Interviewer: The target is high-potential iron-sulfur protein from Betaproteobacteria, possibly one domain of it: MTSRREFIQIVPLAGAALFTGRSAMAAPVDEKDPQAVALGYVADAAKADKAKYKQFVAGSHCGNCALFQGKPTDATGNCPLFAGKQVNNKGWCSAWAKKA

The starting nanobody, numbered sequentially, is: QVQLVESGGGLVQAGGSLRLSCAASGSTFRKILEGWYRQAPGKQRELVAVIDADGDTAYADSVEGRSTISSDNAKNTVYLQLSSLKPEDTAVYYCNALYLDLRRYAVLYDYWGQGTQVTVSS

Predicted complex (target, then binder):
């Protein structure tokens, strides 16, 4: 019996990018995109709005985030919050989560 | 499991207003981002507005200044207030919610409602 929903959870192209995502290579997240604005995404964690995001943890960045889908040393990688786009390893957003 | 149910759609004259509601059943996972998308006939689904767990909002250019997204966490409901409606706003409006589960693996659950029709007559 299937009791989990992970098989439907990540539909980056179908859910968020039906009208975009046609690049030959995955485009980087634009900090001005609505999802990036809402999550406070910055391409450089040093520029994170720490006054606004009091949950900011020193040393946190996409490269050590539980959602980062690249190697820790990759300059960019996929993040499911930004379907079809690349986040910077050195970036940060308010949804940052420590790896278990 | 989470279900999202939209309501508040209907027929409205140009220049009018509507408030869409998205009620969610309970959830055991952390909400990351909630939002509204729309799809007009023959077009691809497009983002309208999003709101994150901290209450931060962002809007598509096409609705900037004419829409307000808000949430009521006590009622587990997200609202989209549309004003100054135009015929080009005619579409099926879908509620979307992203939940994060970190208990074993990082799993992002992407839930969608069934949609509510908004029709703007000239």
């Amino acid at each position: 019996m299937t009791s989990r929903r992970e098989f439907i959870q990540i539909v980056p192209l179908a859910g968020a990018a039906l009208f975009t995502g046609r690049s030959a290579m995955a485009a980087p997240v634009d900090e001005k995109d609505p999802q990036a604005v809402a999550l406070g995404y910055v391409a450089d964690a040093a520029k994170a709005d720490k006054a606004k995001y009091k949950q900011f943890v020193a040393g946190s960045h996409c490269g050590n985030c539980a959602l980062f889908q690249g190697k820790p040393t990759d300059a960019t990688g996929n993040c499911p919050l930004f379907a079809g786009k690349q986040v910077n390893n050195k970036g940060w957003c308010s949804a940052w989560a420590k790896k278990a | 499991q989470v279900q999202l149910v939209e309501s508040g759609g209907g027929l409205v004259q140009a220049g009018g207003s509507l408030r869409l509601s998205c009620a969610a059943s309970g959830s055991t996972f952390r909400k990351i981002l909630e939002g509204w998308y729309r799809q007009a006939p023959g077009k691809q689904r497009e983002l309208v507005a999003v709101i994150d767990a901290d209450g931060d909002t962002a809007y598509a250019d096409s609705v900037e200044g004419r829409s307000t997204i808000s949430s009521d966490n006590a009622k587990n409901t997200v609202y989209l207030q549309l004003s100054s409606l135009k015929p080009e706003d005619t579409a099926v409006y879908y509620c979307n919610a992203l939940y994060l589960d970190l208990r074993r693996y990082a799993v992002l659950y992407d839930y969608w409602g069934q949609g509510t029709q908004v029709t703007v007559s000239s």

Designer: Every structure here, and every verdict on whether binding rises, falls or holds, is computed rather than measured.

Interviewer: What happens with L to Y at position 108 of the binder?

Designer: L108, in CDR3, rests against the target's P80 and L81. The substitution is expected to hurt badly, and no reliable pose emerges. Tyrosine may be too bulky or polar for that greasy patch.

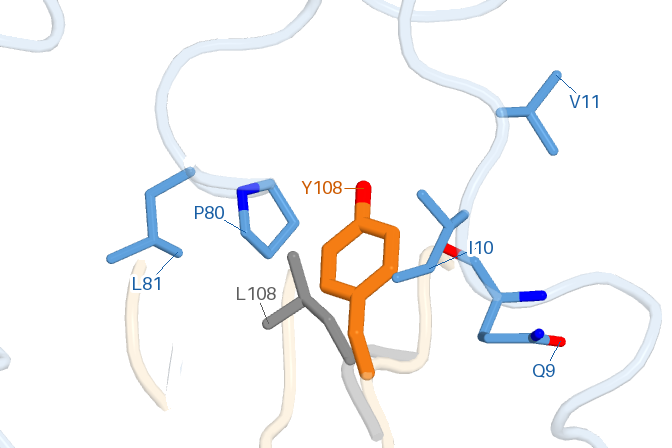
L to Y at position 108, overlaid on the earlier pose near P80 and L81, with the old side chain gray, the new one orange and target residues blue. The close-ups each come from a single predicted structure, whose polar contacts are dashed; the text goes by what most predictions agree on, which may be fewer bonds.

Interviewer: And A to G at position 106?

Designer: This CDR3 alanine meets the target's A66. The candidate is predicted to bind worse, and its placement is uncertain. Glycine probably sacrifices a small hydrophobic contact and loosens the loop.

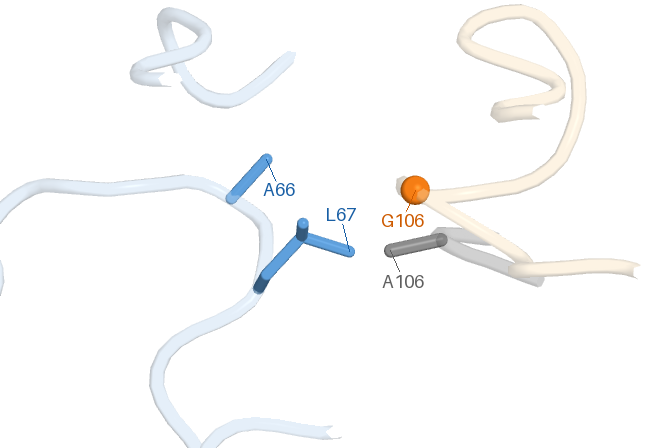
A to G at position 106, with the target's A66 and L67.

Interviewer: What about F to L at position 29?

Designer: F29, in CDR1, has no stable contact with the target. Leucine is expected to help, so this becomes the baseline. It makes no stable contact either, but the pose moves, suggesting an indirect effect through the loop's shape.

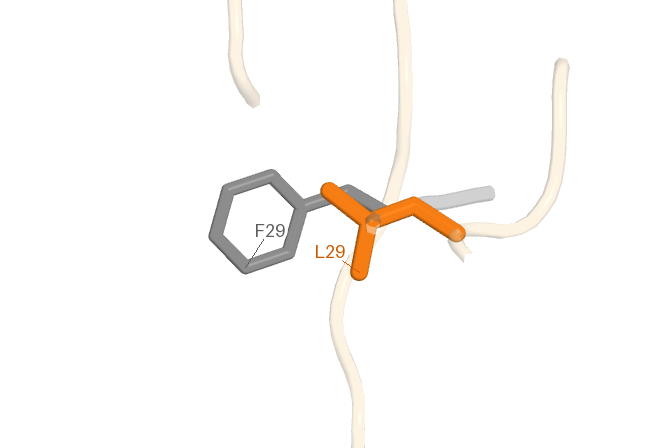
F to L at position 29, with no target residue near enough to show.

Interviewer: How does D to G at position 56 fare?

Designer: D56, in CDR2, lies against the target's A38, forms a salt bridge with its K52 and hydrogen-bonds to its Y53. Predicted binding is about unchanged, and the baseline stays. Glycine only grazes A38 and K52, but the binder's R30 now meets A95 and its D54 meets Y53, which may compensate.

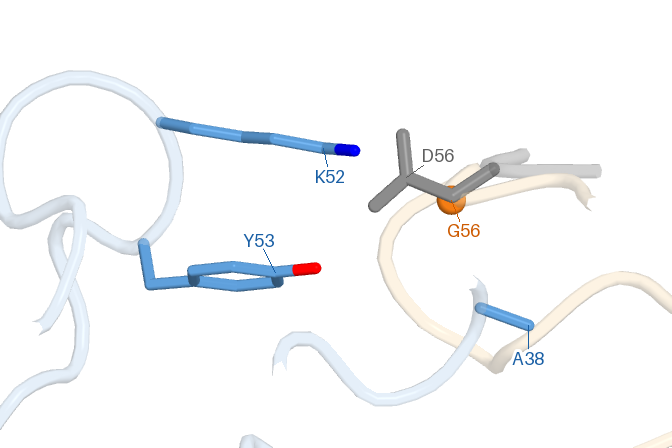
D to G at position 56, with the target's A38, K52 and Y53.

Interviewer: And A to G at position 58?

Designer: A58, also in CDR2, sits against P34 and V37 on a target helix. This candidate is predicted to bind far better and becomes the baseline. Glycine just brushes P34 and A38. The binder also loses D52's packing on A38 and the hydrogen bonds from D54 to Q55 and D56 to Y53. Contacts don't explain the gain; perhaps removing the methyl lets the helix settle more comfortably.

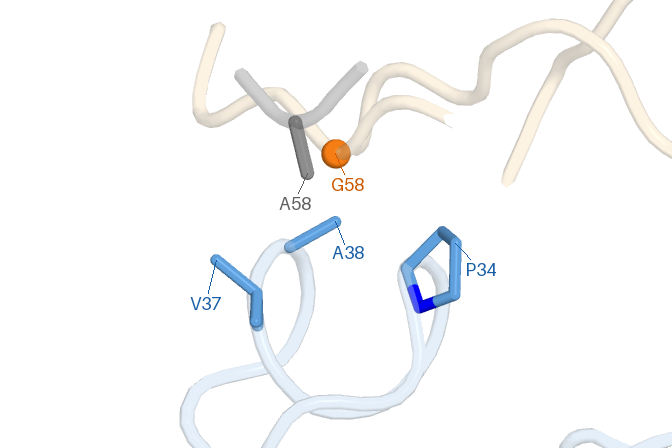
A to G at position 58, with the target's P34, V37 and A38.

Interviewer: What does L to I at position 33 do?

Designer: L33, in CDR1, nestles against Q35 and L39 of that helix. The substitution is expected to hurt. Isoleucine keeps those partners, and the binder regains the D52 contact with A38 and the D56 bond to Y53, but its V50 loses Q35. Branching nearer the backbone may fit less well.

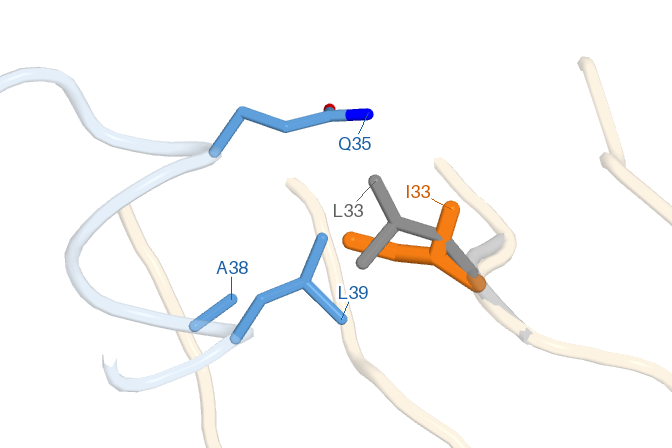
L to I at position 33, the old binder overlaid on the new pose, with the target's Q35, A38 and L39.

Interviewer: How about K to L at position 31?

Designer: This CDR1 lysine makes no lasting target contact. The prediction hardly moves, so lysine stays. Leucine finds no partner either, which probably explains why losing the charge matters little.

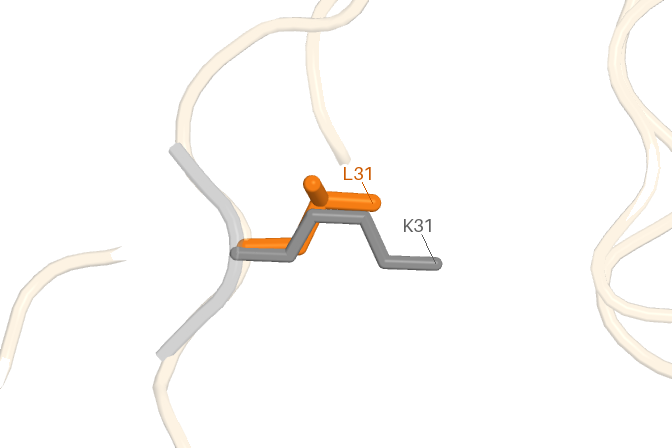
K to L at position 31, with no target residue close enough to draw.

Interviewer: And L to F at position 33?

Designer: Again the leucine starts against the target's Q35 and L39. Predicted binding is far worse. Phenylalanine touches the same residues, so contacts alone don't explain it, but a broad, rigid ring may suit the space poorly.

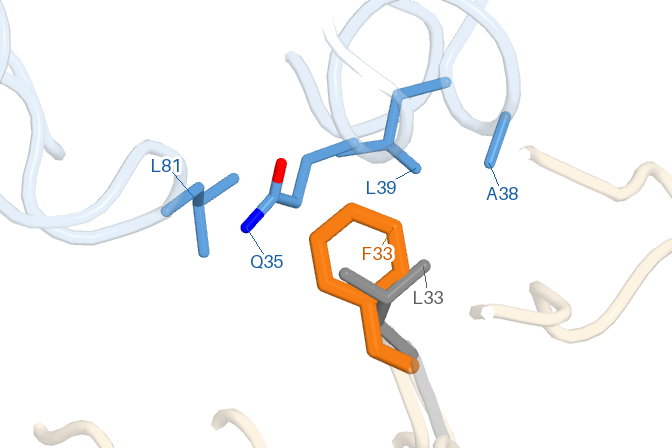
L to F at position 33, the old binder overlaid on the new pose, with the target's Q35, A38, L39 and L81.

Interviewer: What comes of L to F at position 100?

Designer: L100, in CDR3, leans on the target's L67. The candidate is predicted to bind worse. The ring keeps L67 and also reaches A97, so added contact apparently doesn't guarantee a better fit.

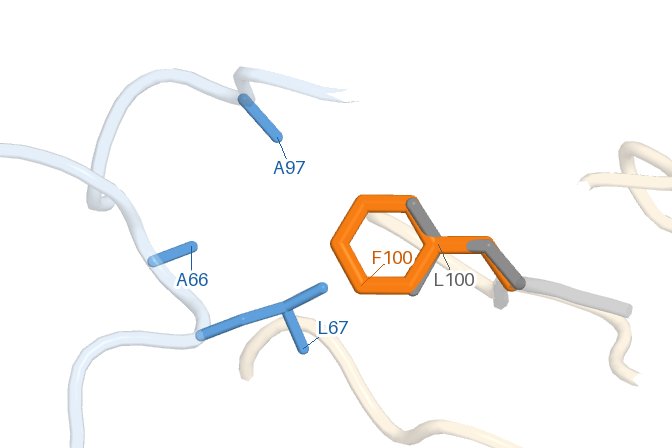
L to F at position 100, with the target's A66, L67 and A97.

Interviewer: What about L to F at position 108?

Designer: That is the leucine on the target's P80 and L81. Phenylalanine is expected to hurt. It keeps those contacts, but the pose shifts. Since tyrosine also loses here, ring size or shape is a likelier problem than the hydroxyl alone.

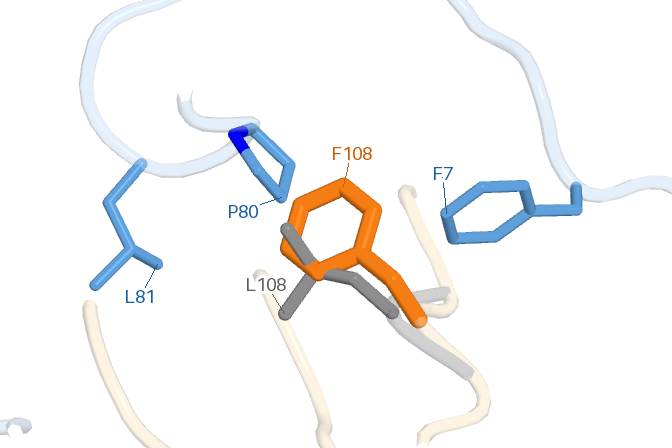
L to F at position 108, the old binder overlaid on the new pose, with the target's F7, P80 and L81.

Interviewer: And Y to G at position 59?

Designer: Y59, in CDR2, only skims the target's P34. Binding is predicted to be worse. Glycine skims P34 too, so the cost may be internal: consecutive glycines at 58 and 59 could leave the strand too flexible.

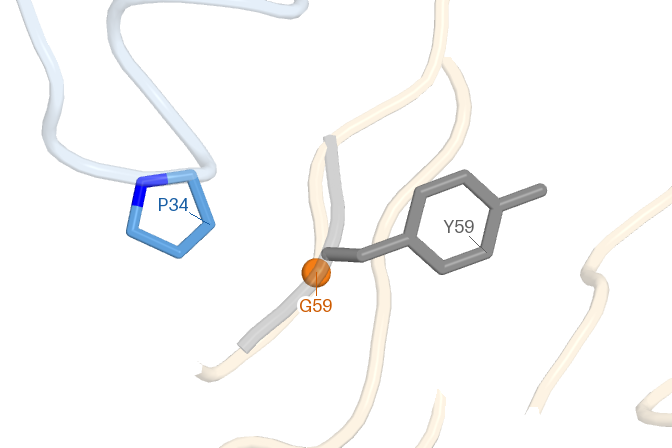
Y to G at position 59, with the target's P34.

Interviewer: How does I to N at position 32 do?

Designer: In the baseline, this CDR1 isoleucine presses on the target's L81. The substitution is expected to hurt greatly. Asparagine makes only faint contact with L39 and A95, the pose moves, and the binder's A106 leaves A66. A polar amide probably cannot replace a hydrophobic anchor.

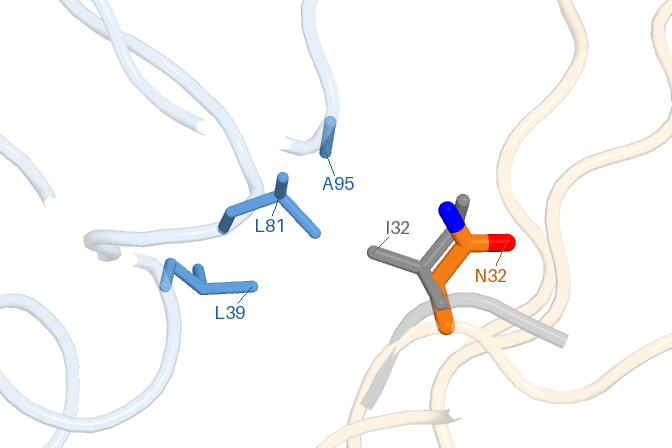
I to N at position 32, with the target's L39, L81 and A95.

Interviewer: What happens with D to H at position 52?

Designer: D52, in CDR2, now lightly touches the target's A38, L39 and S94. Histidine is predicted to bind far worse. It packs against A38 and L39, and the binder's D56 regains Y53, but its L33 loses Q35. The ring may crowd the helix and dislodge that leucine.

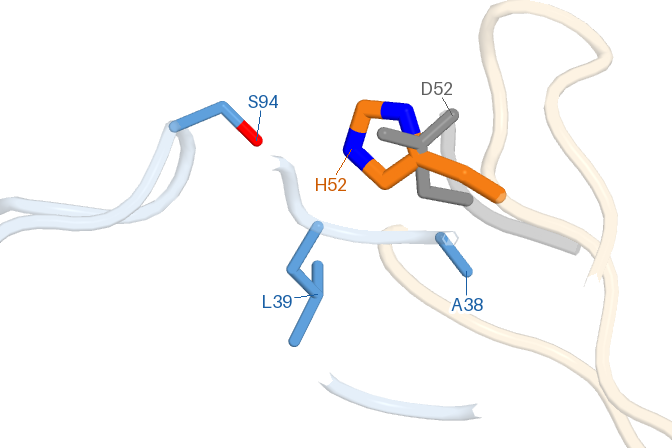
D to H at position 52, with the target's A38, L39 and S94.

Interviewer: And R to E at position 104?

Designer: R104, in CDR3, just grazes the target's A100. The candidate is predicted to bind about as well, and the baseline stands. Glutamate grazes A100 too, suggesting that charge matters little here.

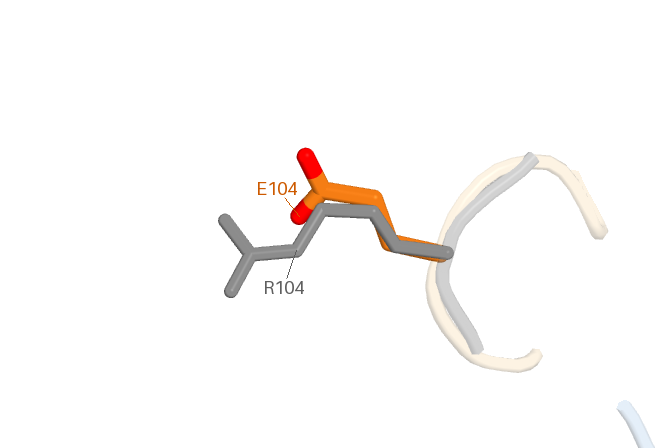
R to E at position 104, with no target residue near enough to show.

Interviewer: What about L to R at position 98?

Designer: L98, in CDR3, lies against the target's L81. Arginine is expected to hurt. It hydrogen-bonds to the backbone of L81, while the binder's D52, D54 and D56 recover their links to A38, Q55 and Y53. These apparently don't repay trading hydrophobic packing for a charge.

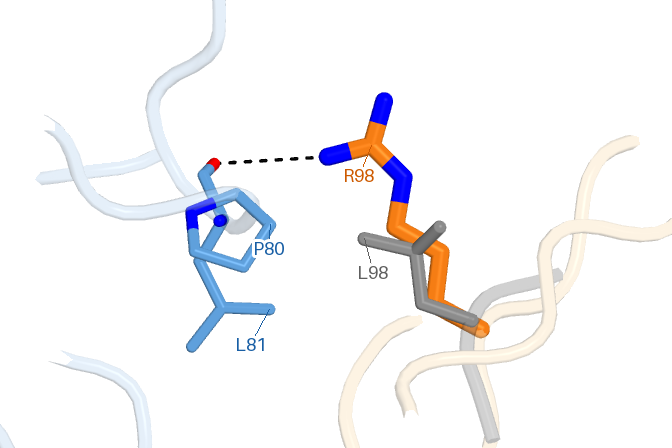
L to R at position 98, with the target's P80 and L81.

Interviewer: How does Y to H at position 105 fare?

Designer: This CDR3 tyrosine has no consistent target partner. Predicted binding stays about level, so the substitution isn't kept. Histidine has no partner either, which suggests the position contributes little directly.

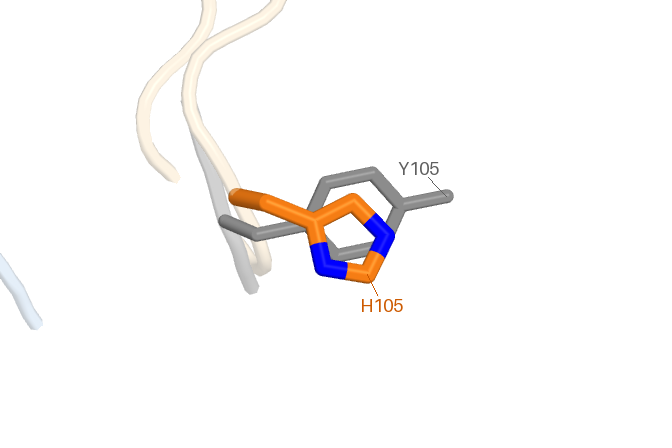
Y to H at position 105, with no target residue close enough to draw.

Interviewer: And L to D at position 33?

Designer: The leucine, as before, packs against the target's Q35 and L39. Far worse binding is predicted, with no dependable pose. A charge beside L39 is probably costly, and together with isoleucine and phenylalanine, this suggests the site needs both leucine's greasiness and its shape.

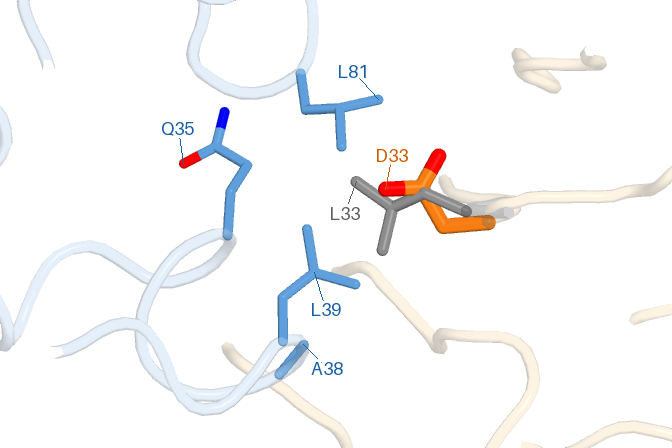
L to D at position 33, overlaid on the earlier pose, with the target's Q35, A38, L39 and L81.

Interviewer: What does D to S at position 52 do?

Designer: This is the aspartate that brushes the target's A38, L39 and S94. Serine is expected to help and becomes the baseline. It tucks against A38 and hydrogen-bonds to its backbone, while the binder's D54 and D56 again bond to Q55 and Y53. Those returning bonds also appear in losing candidates, so the likelier reason is a small, neutral hydroxyl fitting where aspartate and histidine sit less well.

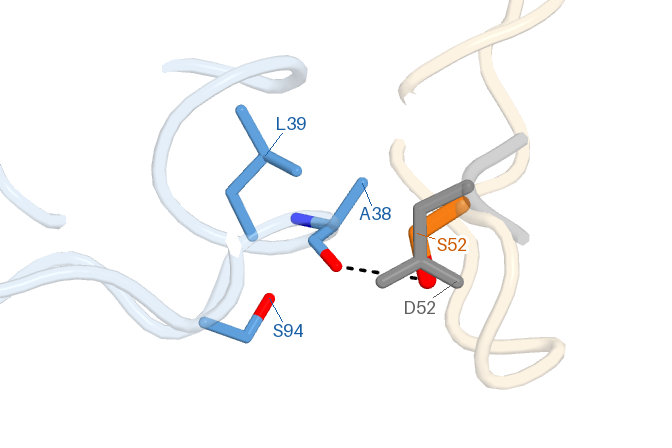
D to S at position 52, with the target's A38, L39 and S94.

Interviewer: Which design is best overall?

Designer: The one combining F to L at position 29, A to G at position 58 and D to S at position 52. It is predicted to bind far better than the start, with a confidently modelled interface.

Its sequence is: QVQLVESGGGLVQAGGSLRLSCAASGSTLRKILEGWYRQAPGKQRELVAVISADGDTGYADSVEGRSTISSDNAKNTVYLQLSSLKPEDTAVYYCNALYLDLRRYAVLYDYWGQGTQVTVSS

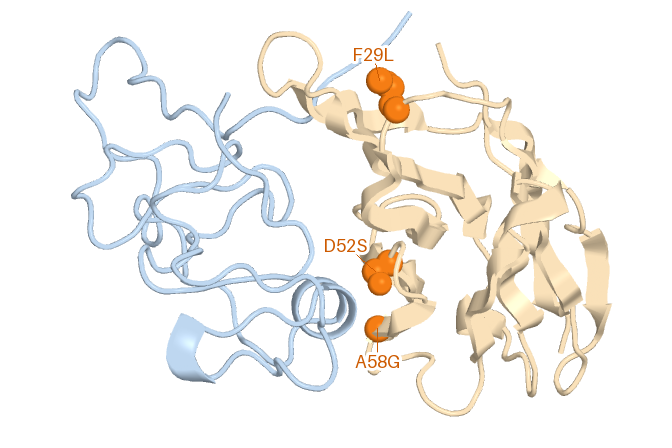
The final complex, target pale blue and binder pale orange, with side chains that differ from the start as orange spheres.

Interviewer: So what does this target want from a binder?

Designer: The predictions favor well-fitted aliphatic side chains: the binder's L33 on the target's Q35 and L39, I32 on L81 and A95, L108 on P80 and L81, L100 on L67, and A106 on A66. The binder's L47 and V50 also cover P34 and Q35, though neither is varied.

Beside the target helix, they favor small residues, with glycine at binder position 58 and serine at 52 bonding to the backbone of A38. Away from direct contact, leucine is preferred to phenylalanine at 29. The binder's D54 and D56 add polar links to Q55, K52 and Y53, although D56 appears dispensable, and positions 31, 104 and 105 tolerate the substitutions tried.

They disfavor aromatic rings at binder positions 33, 52, 100 and 108, isoleucine at 33, polar or charged residues at 32, 33 and 98, and glycine at 59 or 106. Throughout, fit appears to matter more than added contact.